Designing a minibinder against a Lactobacillus bacteriocin immunity protein

The target, a bacteriocin immunity protein or one domain of it: MSEKKLSNDSLAFKNELEELASKQEVLDNKKLTELFDQAIDRITNNESIQSVASNLYHQLQANFSENDLPSYLVSFQLEIAKYAQVASSGITMGIFKK

The starting binder, 81 residues long: PGIKELLSMSKEEVIEFLKELLKRKEERLEELGVSIESVERMMEDNSDMIARHVVNMVRKGEKEEDISEFVDFLIEVAKRQ

The site comprises the target's loop residues F64, S65 and D68 to P70, a helical stretch from S71 to K82, and E16. The binder meets it with helices 3 and 4. Every structure and binding outcome here is a computational prediction, not a measurement. Each trial mutates the working design, meaning the best binder so far.

1. Problem: Does the K60→L/L74→P variant retain less predicted affinity than the starting design? Solution: Yes, far less, and no reliable pose emerges. Binder K60 hydrogen-bonds to the backbone of target N67, while L74 only grazes target L78. Leucine cannot make that bond, and proline probably distorts helix 4, but either mutation could be responsible.

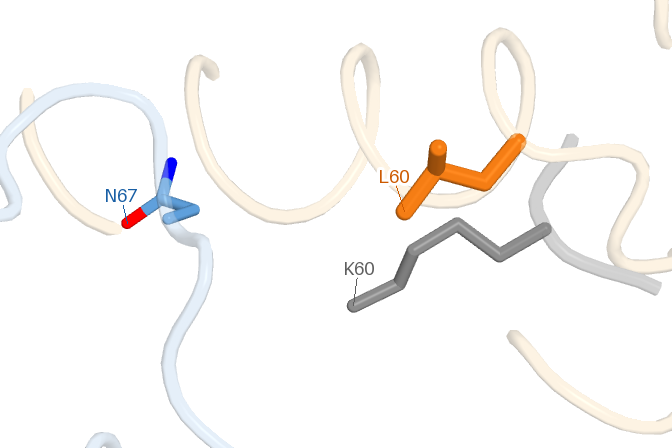
K60→L beside target N67, with the old side chain gray, the new one orange and the target's residues blue. These views use one predicted model apiece and draw its polar contacts as dashes; the text goes by what most predictions agree on, which may be fewer bonds.

2. Problem: How does G2→P affect modelled recognition of the target? Solution: It looks essentially the same. Neither residue at this helix 1 position holds a target contact. Binder Q81 gains a hydrogen bond to target K82, without evident benefit.

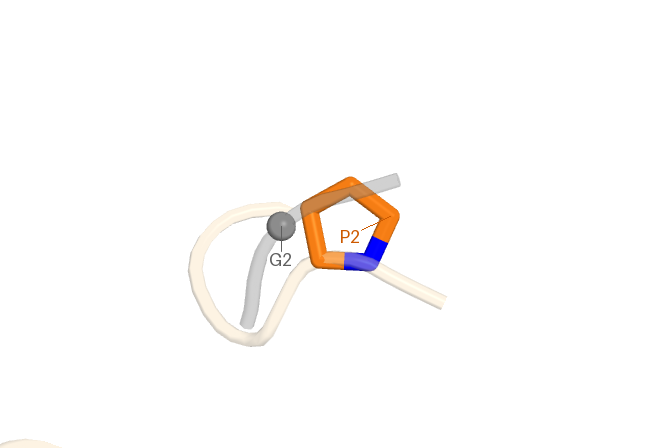
G2→P, with the old binder laid onto the new pose and no target residue close enough to draw.

3. Problem: Should I prioritize F73→L? Solution: Yes, predicted binding rises. On helix 4, phenylalanine rests against target S71 and Y72, whereas leucine lies against S71 and S75. A smaller, more flexible hydrophobic side chain may sit more comfortably beside these serines. F73→L enters the working design.

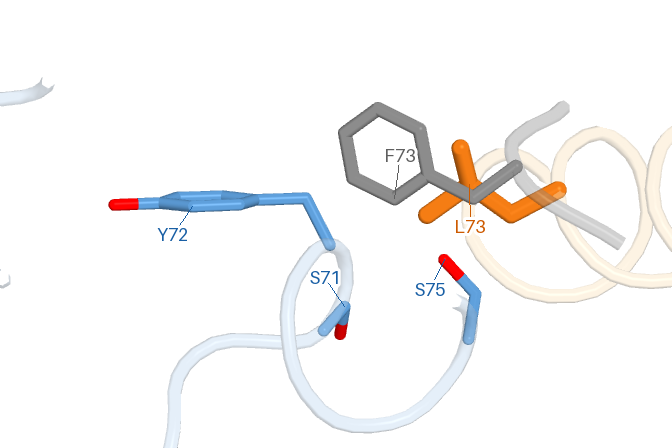
F73→L with target S71, Y72 and S75.

4. Problem: Does N46→F disrupt the modelled association? Solution: No, it promotes it. The helix 3 asparagine touches target L78, and phenylalanine reaches both L78 and A81. Covering these nonpolar residues with a ring plausibly outweighs the loss of binder N56's hydrogen bond to the target N67 backbone. N46→F is carried forward.

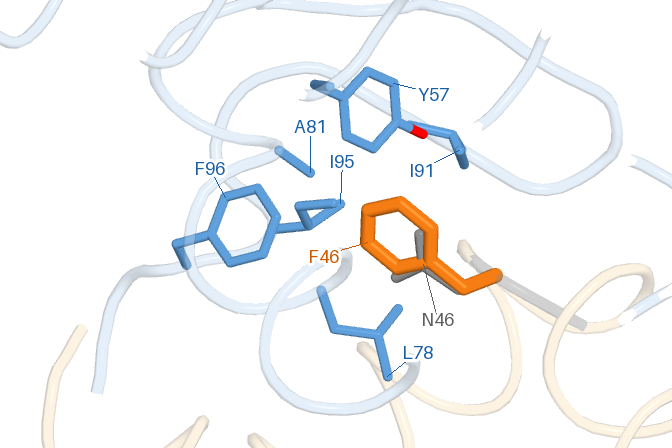
N46→F near target L78 and A81, with the old binder laid onto the new pose.

5. Problem: Tighter or looser predicted binding after L74→F? Solution: Looser. Leucine only brushes target L78, while phenylalanine presses against it and the pose shifts. The extra bulk on helix 4 may nudge the binder out of a better fit, so leucine stays.

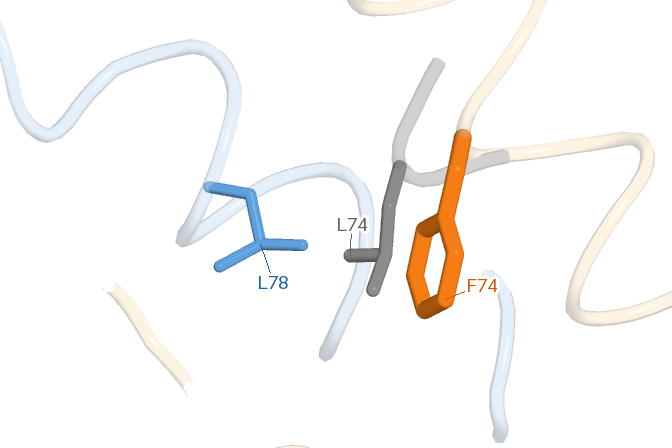
L74→F beside target L78.

6. Problem: Is S47→T/R80→F expected to retain less affinity than the working design? Solution: Yes, far less, with no dependable pose. Binder S47 has no lasting contact, but R80 forms a salt bridge with target E79, which phenylalanine cannot do. Losing that charge pair is a likely cause, though threonine's lower helix propensity could contribute.

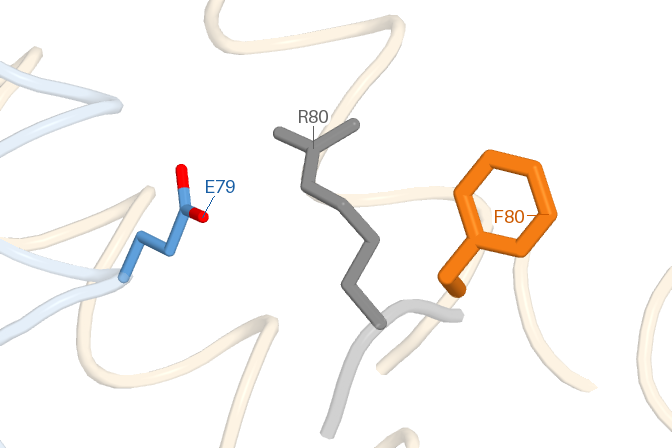
R80→F near target E79, with the variant laid onto the earlier design's pose.

7. Problem: What does S47→A do to predicted recognition? Solution: Essentially nothing. Neither side chain on helix 3 engages the target steadily. Binder N56 recovers its bond to the target N67 backbone, but this brings no clear gain, and serine remains.

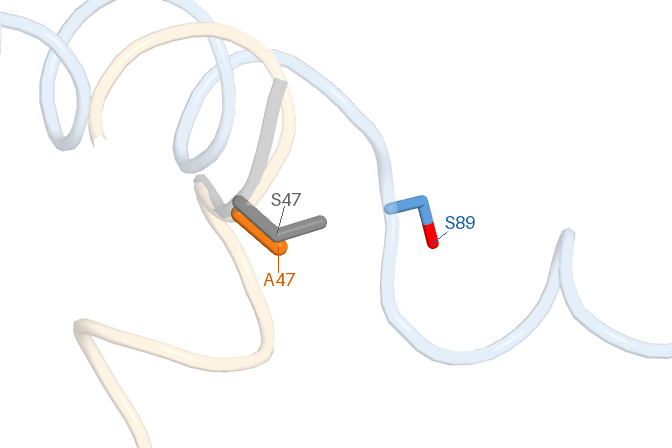
S47→A near target S89.

8. Problem: Should F70→T/Q81→E be a priority? Solution: No, predicted binding falls steeply and the pose becomes uncertain. Binder F70 covers target S71 and V74, which the smaller threonine would struggle to do. Q81 skims target E79 and K82, where a glutamate might be repelled by E79. The two effects cannot be separated here.

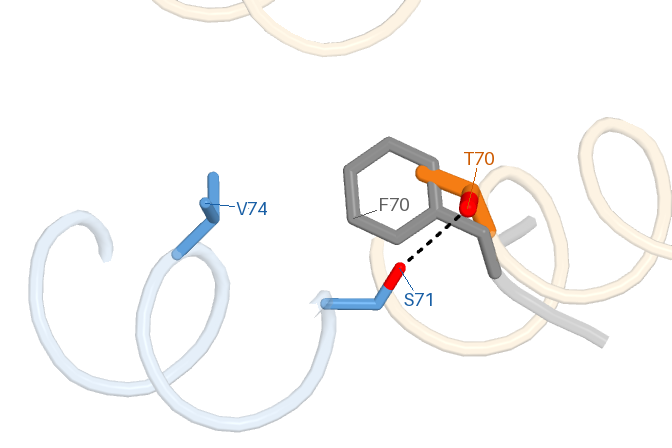
F70→T with target S71 and V74.

9. Problem: Is R41→Q predicted to disrupt association? Solution: No, association is about the same. This helix 3 position has no persistent target contact, charged or neutral. The bond from binder N56 to target N67 reappears, again without a clear advantage.

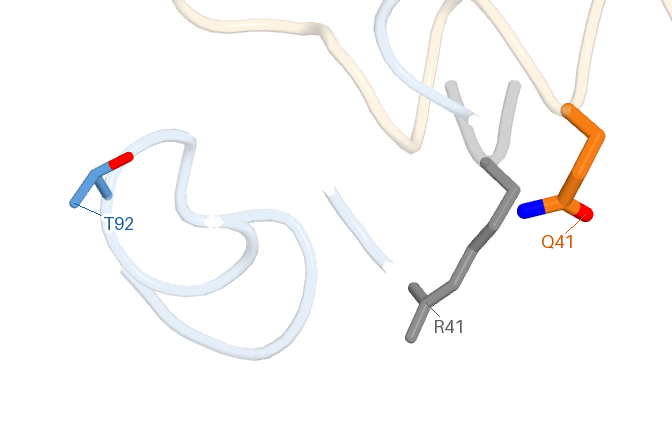
R41→Q near target T92.

10. Problem: Is modelled binding tighter or looser after D48→T? Solution: Neither, really. Aspartate makes no stable contact from helix 3, and threonine just grazes target E66. Binder N56 again bonds to target N67, but the working design stays as it is.

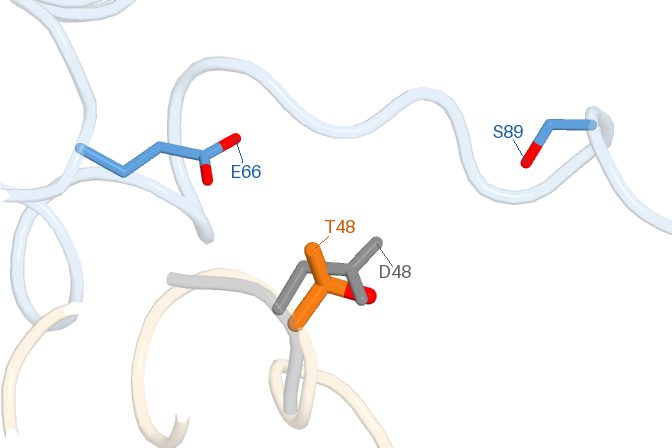
D48→T with target E66 and S89.

11. Problem: Does Q81→H leave the binder with less predicted affinity? Solution: Yes, it retains less. The terminal glutamine lightly touches target E79 and K82, while histidine lies against K82 and hydrogen-bonds to it. These closer contacts do not explain the decline, and glutamine is kept.

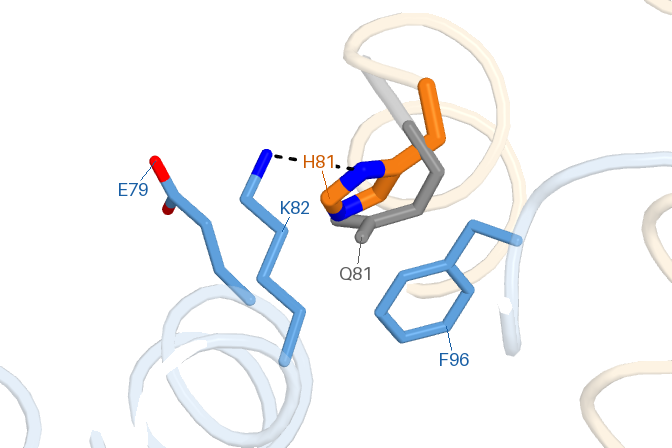
Q81→H with target E79, K82 and F96.

12. Problem: How does S38→E/E65→Q affect computed recognition? Solution: It looks much the same. The pair adds a negative charge to helix 3 and removes one from helix 4, but neither position holds a target contact before or after. Neither mutation is adopted.

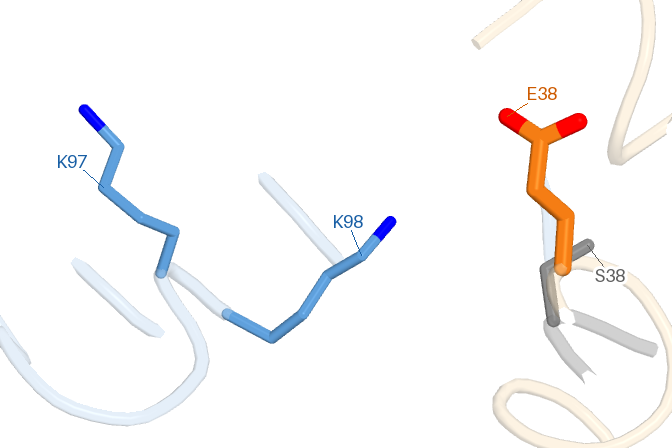
S38→E near target K97 and K98.

13. Problem: Should I put I50→N high on the list to make? Solution: No, predicted binding drops sharply. Isoleucine on helix 3 nestles against target L78, whereas asparagine scarcely reaches it and the pose moves. A polar amide seems a poor partner for this leucine, consistent with the gain from replacing asparagine at binder position 46.

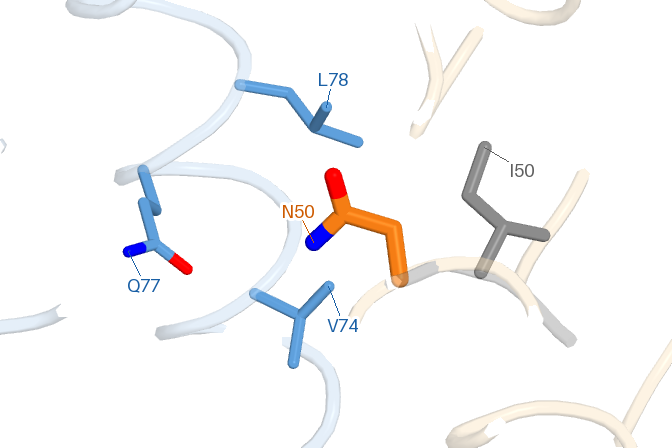
I50→N with target V74, Q77 and L78.

14. Problem: Does E40→R/M49→R disrupt the predicted association? Solution: No, it strengthens it. Binder position 40 makes no steady contact either way. M49 lies against target V74 and L78, while R49 keeps V74, forms a salt bridge with D68 and hydrogen-bonds to Q77. Arginine plausibly suits this spot because its long stem covers nonpolar surface while its tip reaches polar partners.

As the pose shifts, binder H53 gains a bond to target D68, and Q81 one to the target E79 backbone. Binder R52 loses its salt bridge to target E66, and L73 leaves target S75. Both mutations join the working design, and neither can be credited alone.

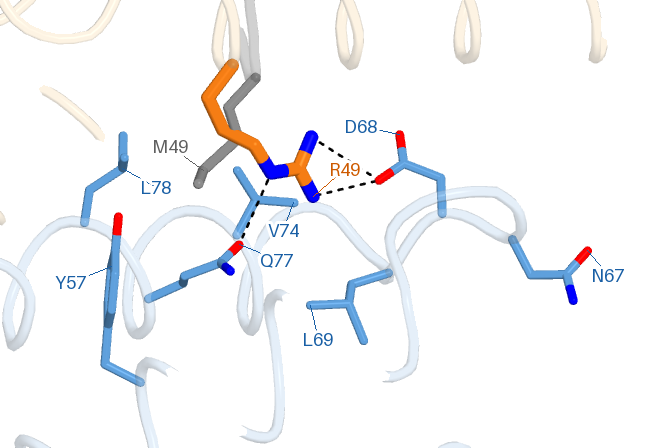
M49→R with target D68, V74, Q77 and L78.

15. Problem: Tighter or looser after H53→Q, as modelled? Solution: Looser. Histidine on helix 3 hydrogen-bonds to target D68 and S71 and rests against S71 and V74. Glutamine keeps the S71 bond and V74 contact but trades D68 for the L69 backbone. Binder R49 and N56 lose their links to target D68 too, suggesting that histidine helps organize this network. It stays.

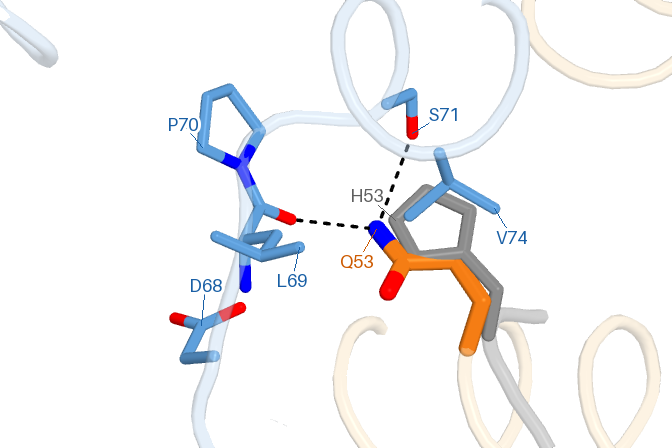
H53→Q with target D68, L69, S71 and V74.

16. Problem: Does the L73→F variant retain less predicted affinity? Solution: Yes, it holds less. Leucine now touches only target S71, while phenylalanine adds Y72 and shifts the pose. Binder R52, N56 and K60 pick up contacts with target E66 and N67, but R49, H53 and N56 all lose their bonds to target D68. As in trial 3, the ring seems to fit less well, and leucine remains.

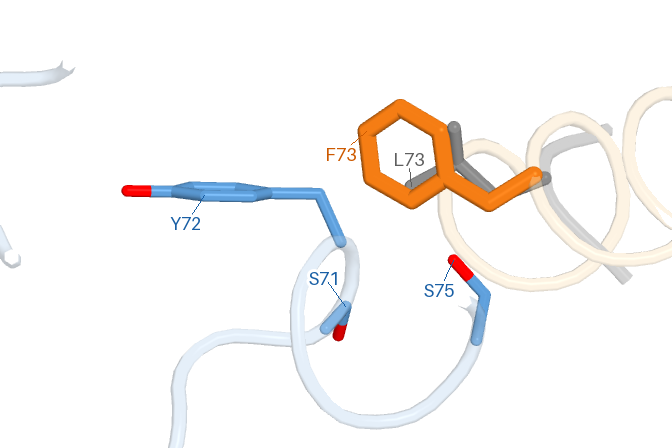
L73→F with target S71, Y72 and S75.

The best design carries E40→R/N46→F/M49→R/F73→L. It has a confidently modelled interface and is predicted to bind far better than the start.

Its sequence: PGIKELLSMSKEEVIEFLKELLKRKEERLEELGVSIESVRRMMEDFSDRIARHVVNMVRKGEKEEDISEFVDLLIEVAKRQ

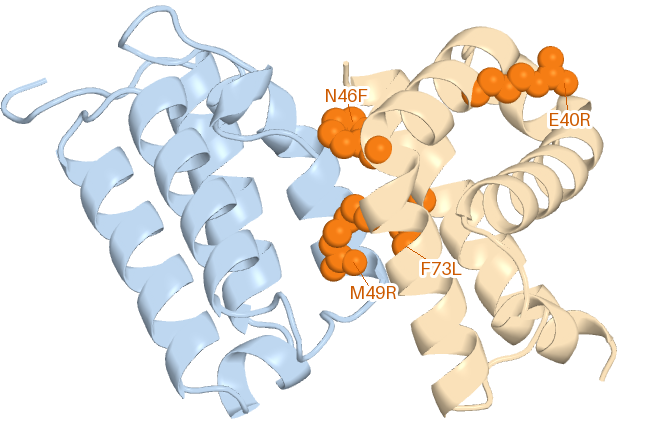
The final complex, with the target pale blue, the binder pale orange and side chains that differ from the start as orange spheres.

So what does this target want? The predictions favor hydrophobic cover for its L78, supplied by binder F46, I50 and V77, with F46 also reaching target A81. Binder F70 covers target S71 and V74, and leucine is preferred to phenylalanine at binder positions 73 and 74.

Around that patch, they favor polar partners for the target's acidic residues. Binder R49, H53 and N56 converge on target D68, while R80 pairs with target E16 and E79. The evidence for R49, F70 and R80 comes from double mutations, so their individual value is less certain.

The models argue against asparagine at binder position 50, glutamine at 53 and histidine at 81, and general chemistry cautions against proline within helix 4. The mutations tried solely at positions with little or no target contact leave predicted binding about the same.